Scientist: The binder covers a patch of helices, loops and a short stretch of strand on an exonuclease domain-containing protein from Sphaerotilaceae. It is a 63-residue minibinder.

The target sequence is MSVAVLPAASPVLAPTILDLEASGFGRGSYPIEIGFVEAGGLPFCSLIQPAPEWEHWDEGAEALHGITRELLLRHGRPREWVVDELNHRLAGQTVYSDSWGHDYPWMSKLFDSVGRLPRFRIEDLRRLLSEDEALRWNAVQQEVRAEAKLRRHRASADAKVLQMTLMRLKHGPLTPTASLDGRSPGDFGNCG

The starting binder is EELSLTDFEPLESPYFYISKKIYIEIQLLRDEDGKLYVAIIVFTKEKGGKILPIIPLEEILKQ

Here is the predicted structure of the unmutated complex.
């Protein structure tokens, strides 16, 4: 069966959404997983192998995101690879985060650790919302999560939920979204 | 020295105000010693995001 290009006129282009998981809150905290979804729903997700001096670890955060330090050390991709992949994929874009105040400094820490500059900008997703949409955000997000049946704490899945929530607020339900649940573990830096 | 939000544990969901021209986010934070702070993040259409200096809560309450 050949793959057919769907005929529908392209909807308004979805913004690229980025999400991070970190070793926790606290001095010395650092990003451990980064995920993003571009227009068209193409997810990227990678665990990030910490620098040797990045020793912070919050057990409470681990309980929420489910990434053990052992998993991170075993499957994390080199920081330089992650940074280069981000720059390659996101160059020239503005990407959006629902936690800019935390994601921006964590992203800066990652890039600084390998001596590179980001070639993209990070903005807060709330900049895209009207007052009305902001009031409705939590309810619509819960609807999207229930329908998508995604794990809450994987960075690429969280980014996808945010993107779907934004697009539902702006345009109502869209064409069915491909499931993220079928991604194979085992590729370098892949997330669920 | 400039403090980063990532140094702190947020105590609750942020409070935010969103209008056509400006977005303000307010967070109540706690450091490792249990001391409380307030962070204010301001976004404008023209300039994007800016985190204002993080202020000890007790400084705000002094009036």
């Amino acid at each position: 069966m050949s793959v057919a290009v769907l005929p529908a006129a392209s909807p308004v282009l979805a913004p690229t959404i980025l999400d991070l998981e970190a070793s926790g809150f606290g001095r010395g905290s650092y990003p451990i997983e980064i995920g993003f979804v571009e227009a068209g729903g193409l997810p990227f997700c990678s665990l990030i192998q910490p620098a040797p001096e990045w020793e912070h670890w919050d057990e409470g955060a681990e309980a929420l995101h489910g990434i053990t330090r052992e998993l991170l050390l075993r499957h994390g991709r080199p920081r330089e690879w992650v940074v280069d992949e981000l720059n390659h994929r996101l160059a020239g874009q503005t990407v959006y985060s629902d936690s800019w105040g935390h994601d921006y400094p964590w992203m800066s820490k990652l890039f600084d650790s390998v001596g590179r500059l980001p070639r993209f900008r990070i903005e807060d997703l709330r900049r895209l919302l009207s007052e009305d949409e902001a009031l409705r955000w939590n309810a619509v997000q819960q609807e999207v999560r229930a329908e998508a049946k995604l794990r809450r704490h994987r960075a690429s899945a969280d980014a996808k939920v945010l993107q779907m929530t934004l697009m539902r607020l702006k345009h109502g339900p869209l064409t069915p979204t491909a499931s993220l649940d079928g991604r194979s573990p085992g590729d370098f830096g892949n997330c669920g | 020295e400039e403090l980063s939000l990532t140094d702190f544990e947020p105590l609750e969901s942020p409070y935010f105000y969103i209008s056509k021209k400006i977005y303000i986010e307010i967070q109540l934070l706690r450091d490792e010693d249990g001391k409380l702070y307030v962070a204010i993040i301001v976004f404008t259409k023209e300039k994007g995001g800016k985190i204002l200096p993080i202020i000890p809560l007790e400084e705000i309450l002094k009036q």

What does that surface offer?

Colleague: One side has the target's F25, W100, H102, P105 and W106, rich in rings. The other is charged, with D124, R126 and R127. The binder begins with an N-terminal loop on the first side and a sheet reaching across to the second. All structures and binding effects here come from a prediction model, not from experiments.

Scientist: Each step makes substitutions in the baseline, the best binder so far. What does Y23F+F43I do?

Colleague: It ranks better and becomes the baseline. Without its hydroxyl, the binder's F23 leaves the target's D124 and lies against R126 and A134. I43 gives up the target's W100 but reaches R126 and R127, while the binder's E25 gains a salt bridge to R126. The nonpolar pair may suit the hydrocarbon stems of those arginines.

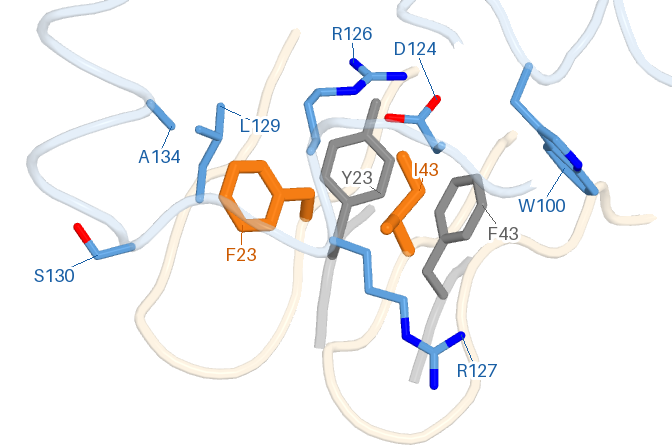
Y23F+F43I near the target's D124, R126, R127 and A134, with old side chains gray, new ones orange and target residues blue. The close-ups each come from a single predicted structure, whose polar contacts are dashed; the text counts only contacts that most of the models share.

Scientist: And Q27M+G49S?

Colleague: This is predicted to improve binding, so both stay. The binder's G49 only grazed the target, whereas S49 rests on W100 and hydrogen-bonds to E123 and the D124 backbone. M27 has no lasting contact, where glutamine brushed the target's H102. Serine makes the visible gain, but its share isn't isolated.

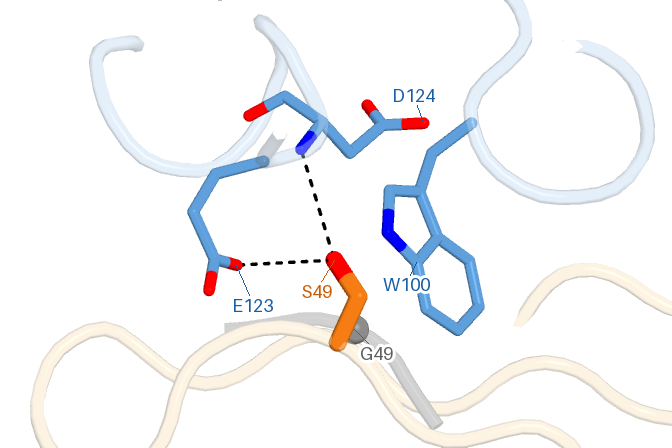
G49S beside the target's W100, E123 and D124.

Scientist: What about S4T+E9I in the binder's N-terminal loop?

Colleague: The pair is predicted to be helpful and is carried forward. Both old residues hardly reached the target; now T4 sits on its P105 and I9 on its F25. Added hydrocarbon plausibly suits those nonpolar rings.

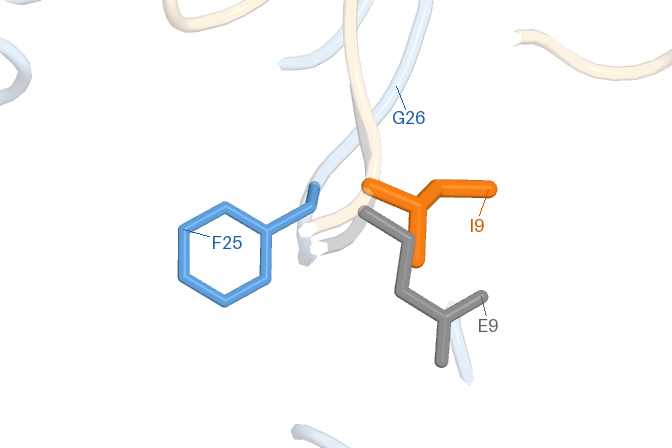
E9I with the target's F25 and G26.

Scientist: Suppose F23Y+I43F restores the original residues there?

Colleague: That ranks far worse, and the baseline stands. Y23 gains a hydrogen bond to the target's D124, but F43 holds only R127, losing D124 and R126. The binder's K45 also loses hydrogen bonds to R127. The bulkier pair may disturb the fit along this stretch.

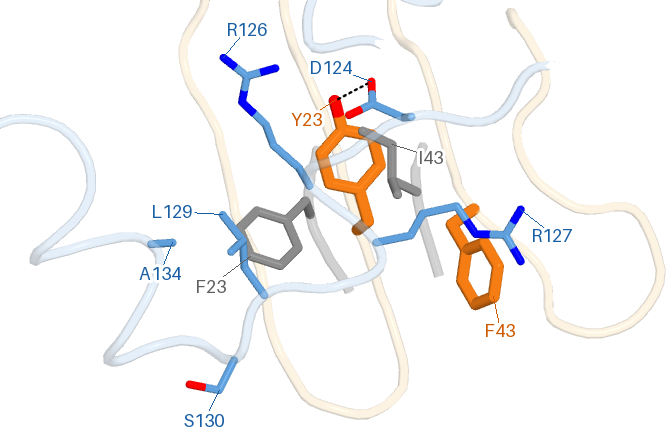
F23Y+I43F among the target's D124, R126, R127 and A134.

Scientist: How does D7Q+I18K fare?

Colleague: It is predicted to impair binding greatly and is dropped. Q7 keeps its backbone hydrogen bond to the target's R27 but stops packing against it. K18 retains the target's A134 and loses E131, despite their opposite charges. That helix may prefer a compact nonpolar partner, though either substitution could be responsible.

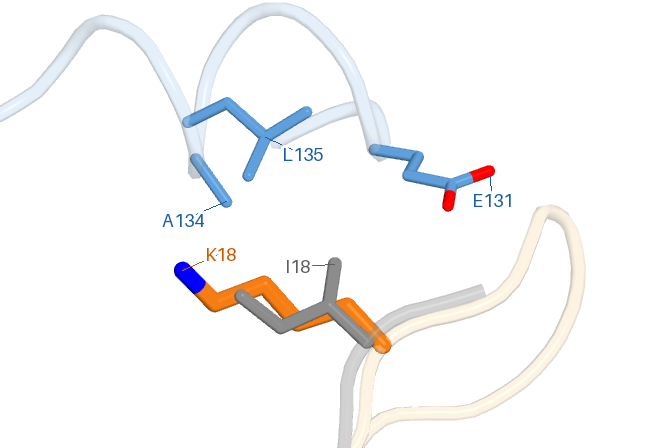
I18K facing the target's E131, A134 and L135.

Scientist: And G48E+S49K?

Colleague: Far worse in the ranking, so it is discarded. The binder's G48 skimmed the target's E123 and R127, and S49 nestled by W100 and E123. The variant can't be placed reliably, so its contacts are unknown. Long charged side chains may not fit there.

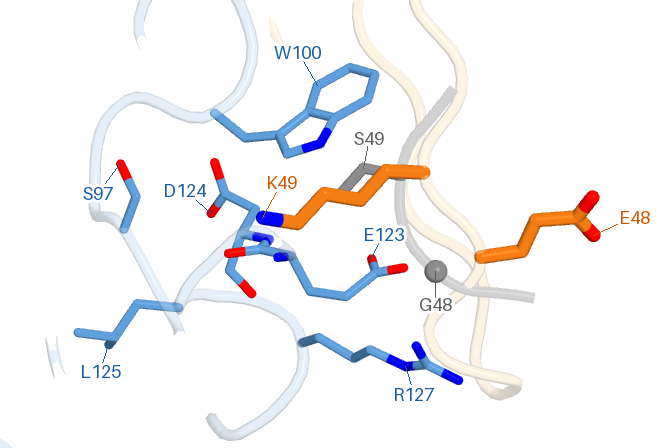
G48E+S49K laid onto the earlier design's pose, near the target's W100, E123, D124 and R127.

Scientist: What comes of S19T+T44I?

Colleague: It is predicted to be harmful and isn't kept. Before and after, binder position 19 just grazes the target's E131, and position 44 its R127. Neighboring K45 and E46 lose hydrogen bonds to R127, however, suggesting an indirect effect on that binder loop.

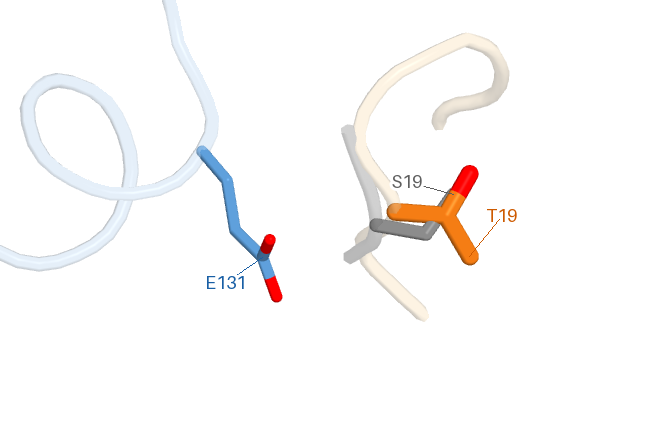
S19T near the target's E131.

Scientist: Then P10V+E32Q?

Colleague: This ranks far worse, leaving the baseline unchanged. The binder's P10 lay on the target's F25, and E32 formed a salt bridge with its R27. No trustworthy pose emerges afterward. Losing proline's rigidity, the charge, or both might explain it.

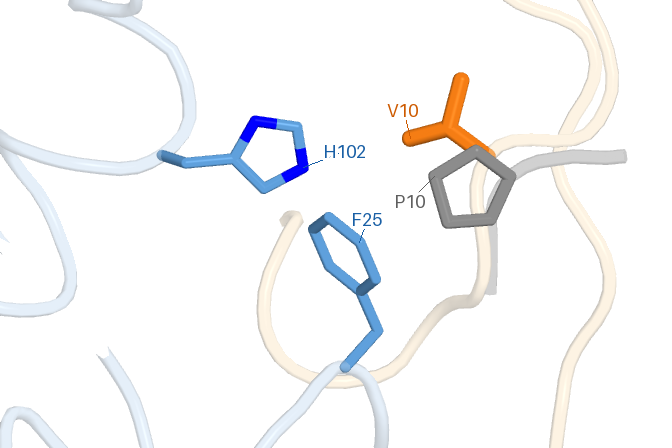
P10V laid onto the earlier design's pose, with the target's F25 and H102.

Scientist: What happens with I9T+S49A?

Colleague: It is predicted to be harmless, but without a gain it isn't adopted. T9 loosens the contact with the target's F25. A49 loses serine's side-chain hydrogen bonds, yet still rests on W100 and bonds to E123 through its backbone. Apparently neither that isoleucine nor the hydroxyl is essential.

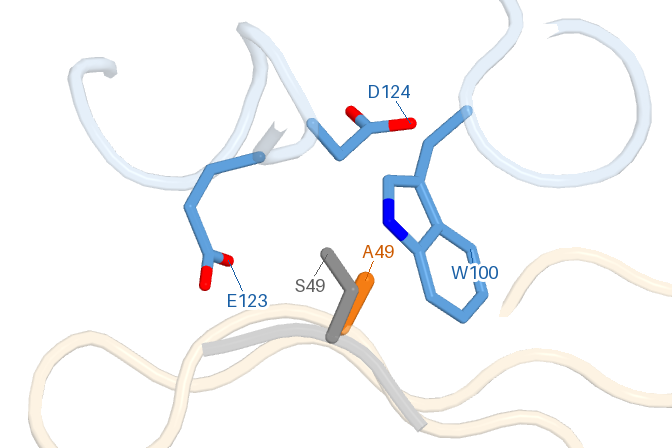
S49A beside the target's W100, E123 and D124.

Scientist: And S19V+F23Y?

Colleague: The ranking hardly moves, and the baseline stays. V19 loses a faint touch on the target's E131. Y23 keeps R126, adds A134 and hydrogen-bonds to the S130 backbone, while the binder's K45 loses bonds to the R127 and L129 backbones. Tyrosine thus seems tolerable with I43 in place.

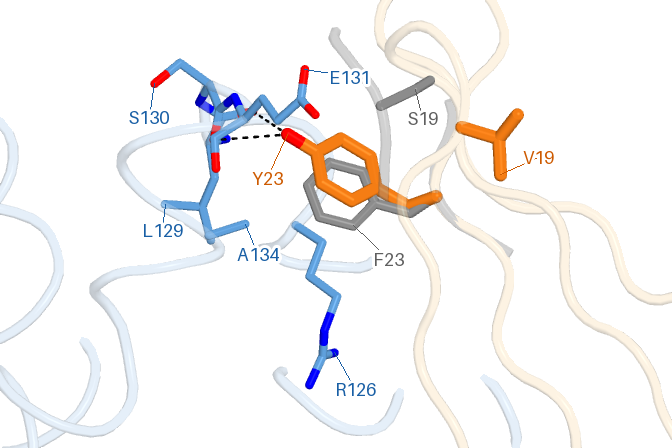
S19V+F23Y near the target's R126, S130, E131 and A134.

Scientist: How about L5P+F16L?

Colleague: That is predicted to improve binding and gives a new baseline. Both positions keep their partners, P5 on the target's G101 and H102, and L16 on its R126. Elsewhere, the binder's F8 gains a backbone hydrogen bond with G26, M27 reaches H102 and I41 reaches G101. Proline may steady the loop, though L16 could contribute too.

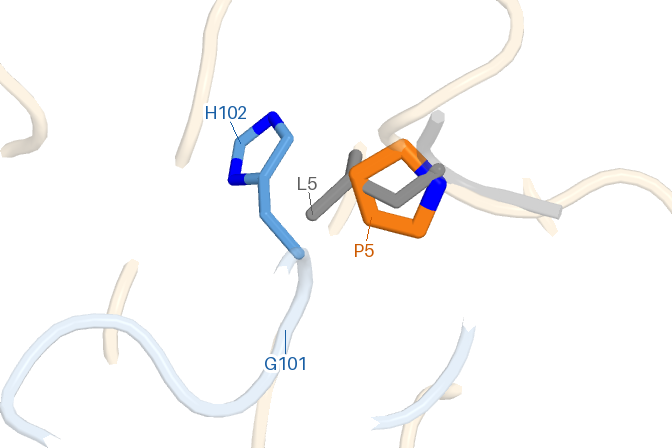
L5P against the target's G101 and H102.

Scientist: What does S49G+K50S do?

Colleague: It ranks about the same and is set aside. G49 stops packing on the target's W100 but keeps the backbone bond to E123. Binder position 50 only brushes W100 either way. Glycine, alanine and serine all seem acceptable at 49, so smallness may be what matters.

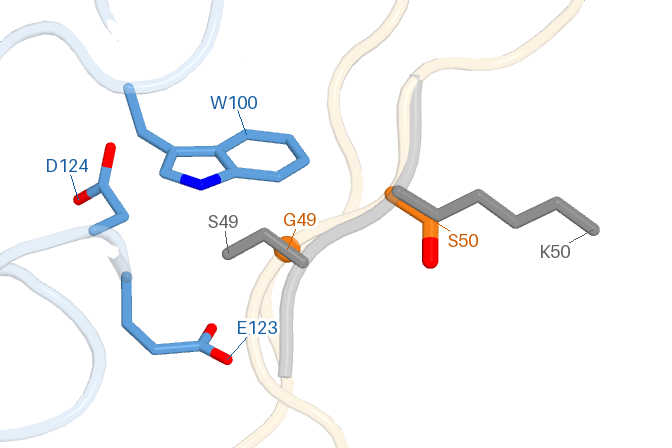
S49G+K50S by the target's W100, E123 and D124.

Scientist: And T44I+K45L?

Colleague: The prediction is a large loss of binding, so neither stays. I44 grazes the target's R127, as threonine did. L45 still leans on R127 but lacks K45's hydrogen bonds to it and to the L129 backbone; leucine has no side-chain donor. The salt bridge from the binder's E25 to R126 also disappears. T44I has now appeared in two losing pairs, so K45L may not be solely responsible.

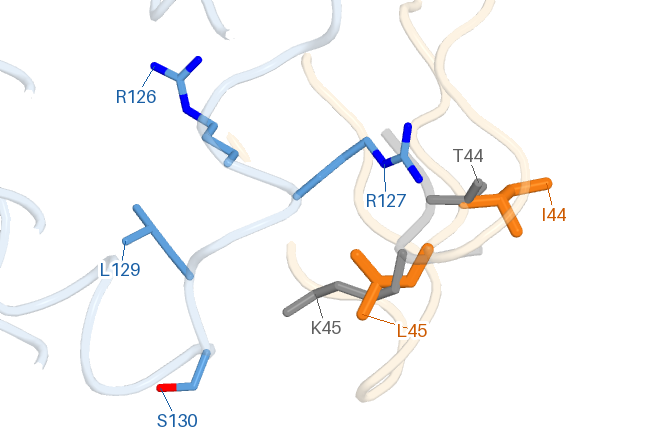
T44I+K45L along the target's R126, R127, L129 and S130.

Scientist: What of P5H+E25D?

Colleague: It ranks far worse and is left behind, with no dependable pose. The binder's P5 sat on the target's G101 and H102, while E25 paired with R126 close to the like-charged D124. Histidine may fit poorly, or the shorter aspartate may miss the arginine.

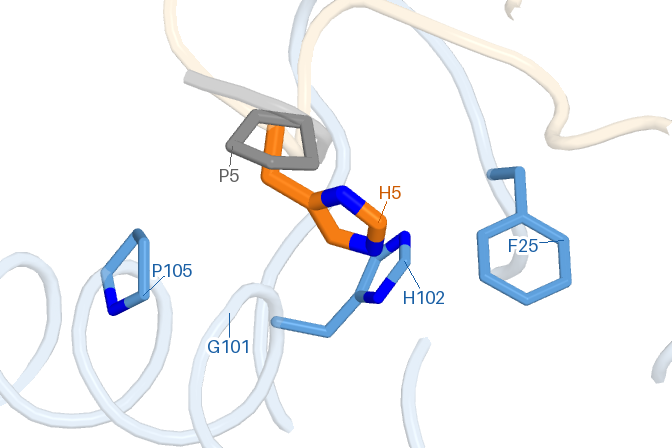
P5H laid onto the earlier design's pose, near the target's F25, G101, H102 and P105.

Scientist: And I43F+K50R?

Colleague: Predicted binding is essentially unchanged, so the baseline holds. F43 again keeps only the target's R127, but the binder's F23 now covers D124 and R127. R50 brushes W100, as lysine did. The earlier penalty for F23Y+I43F may therefore belong to the combination, although the surrounding sequence has also changed.

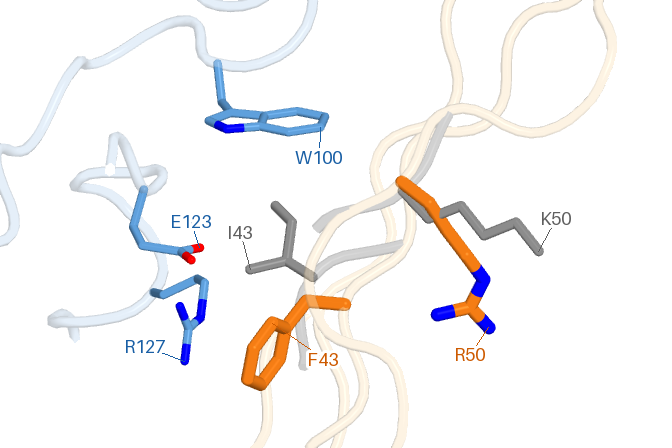
I43F+K50R with the old binder laid onto the new pose, near the target's W100, E123 and R127.

Scientist: How does P5D+I18M turn out?

Colleague: It is predicted to be very harmful and is dropped. The binder's P5 lay on the target's G101 and H102, and I18 on E131, A134 and L135, but the variant's placement is too uncertain to read. Both positions seem to prefer aliphatic side chains, with branching perhaps important at 18, though neither changes alone.

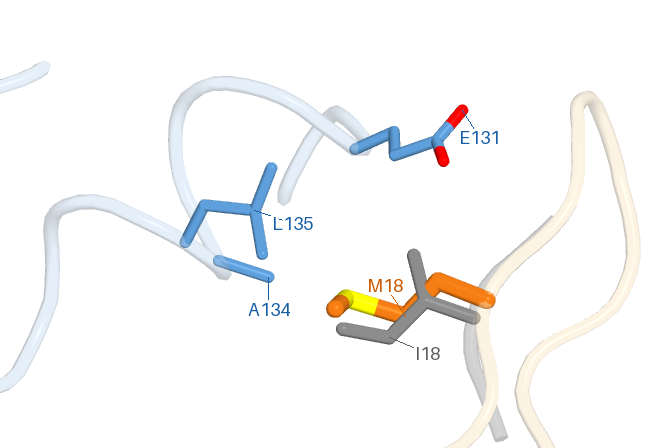
I18M by the target's E131, A134 and L135.

Scientist: And S13E+T44D?

Colleague: That ranks better and becomes the baseline. Binder position 13 has no stable target contact before or after. D44 makes a backbone hydrogen bond to the target's R127, which threonine only skimmed. Added negative charge may suit the nearby arginines, but the contacts don't establish that.

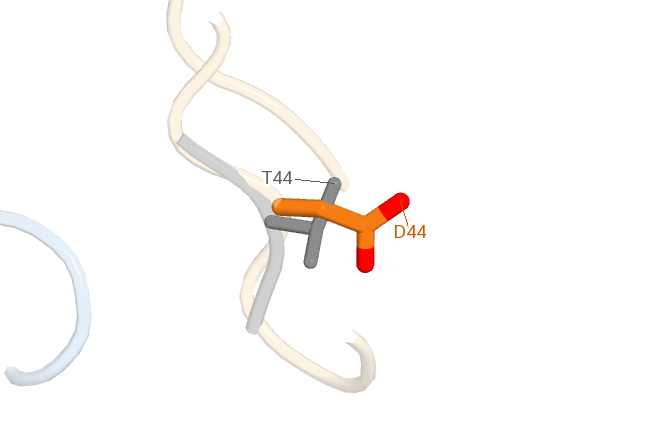
T44D, with no target residue close enough to be drawn.

Scientist: Which design is best overall?

Colleague: That one, which ranks far better than the start and has a confidently modelled interface. It carries S4T+L5P+E9I+S13E+F16L+Y23F+Q27M+F43I+T44D+G49S.

Its sequence is EELTPTDFIPLEEPYLYISKKIFIEIMLLRDEDGKLYVAIIVIDKEKGSKILPIIPLEEILKQ

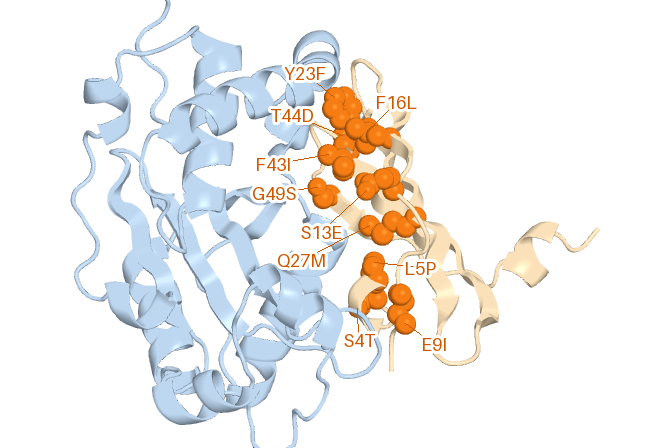
The final complex, target pale blue and binder pale orange, with side chains that differ from the start as orange spheres.

Scientist: So what does this target want from a binder?

Colleague: The predictions favor a loop whose residues 6 to 8 hydrogen-bond through their backbone to the target's G26, R27 and S29. Around them, the binder's T4, P5 and T6 lie against the G101 to W106 helix, and I9 and P10 cover F25. On the sheet, they favor nonpolar I41 and I51 over the target's W100, L16, F23 and I43 around R126, and branched I18 against E131, A134 and L135. The favored polar partners are the binder's E25 for R126, D44 and K45 for R127, and a small residue at 49 whose backbone can reach E123.

Since substitutions come in pairs, the warnings are tentative. The predictions disfavor long charged residues at 48 and 49, histidine or aspartate at 5, lysine or methionine at 18, isoleucine at 44, and Y23 together with F43. They also argue for leaving the binder's D7, P10, E25, E32 and K45 in place.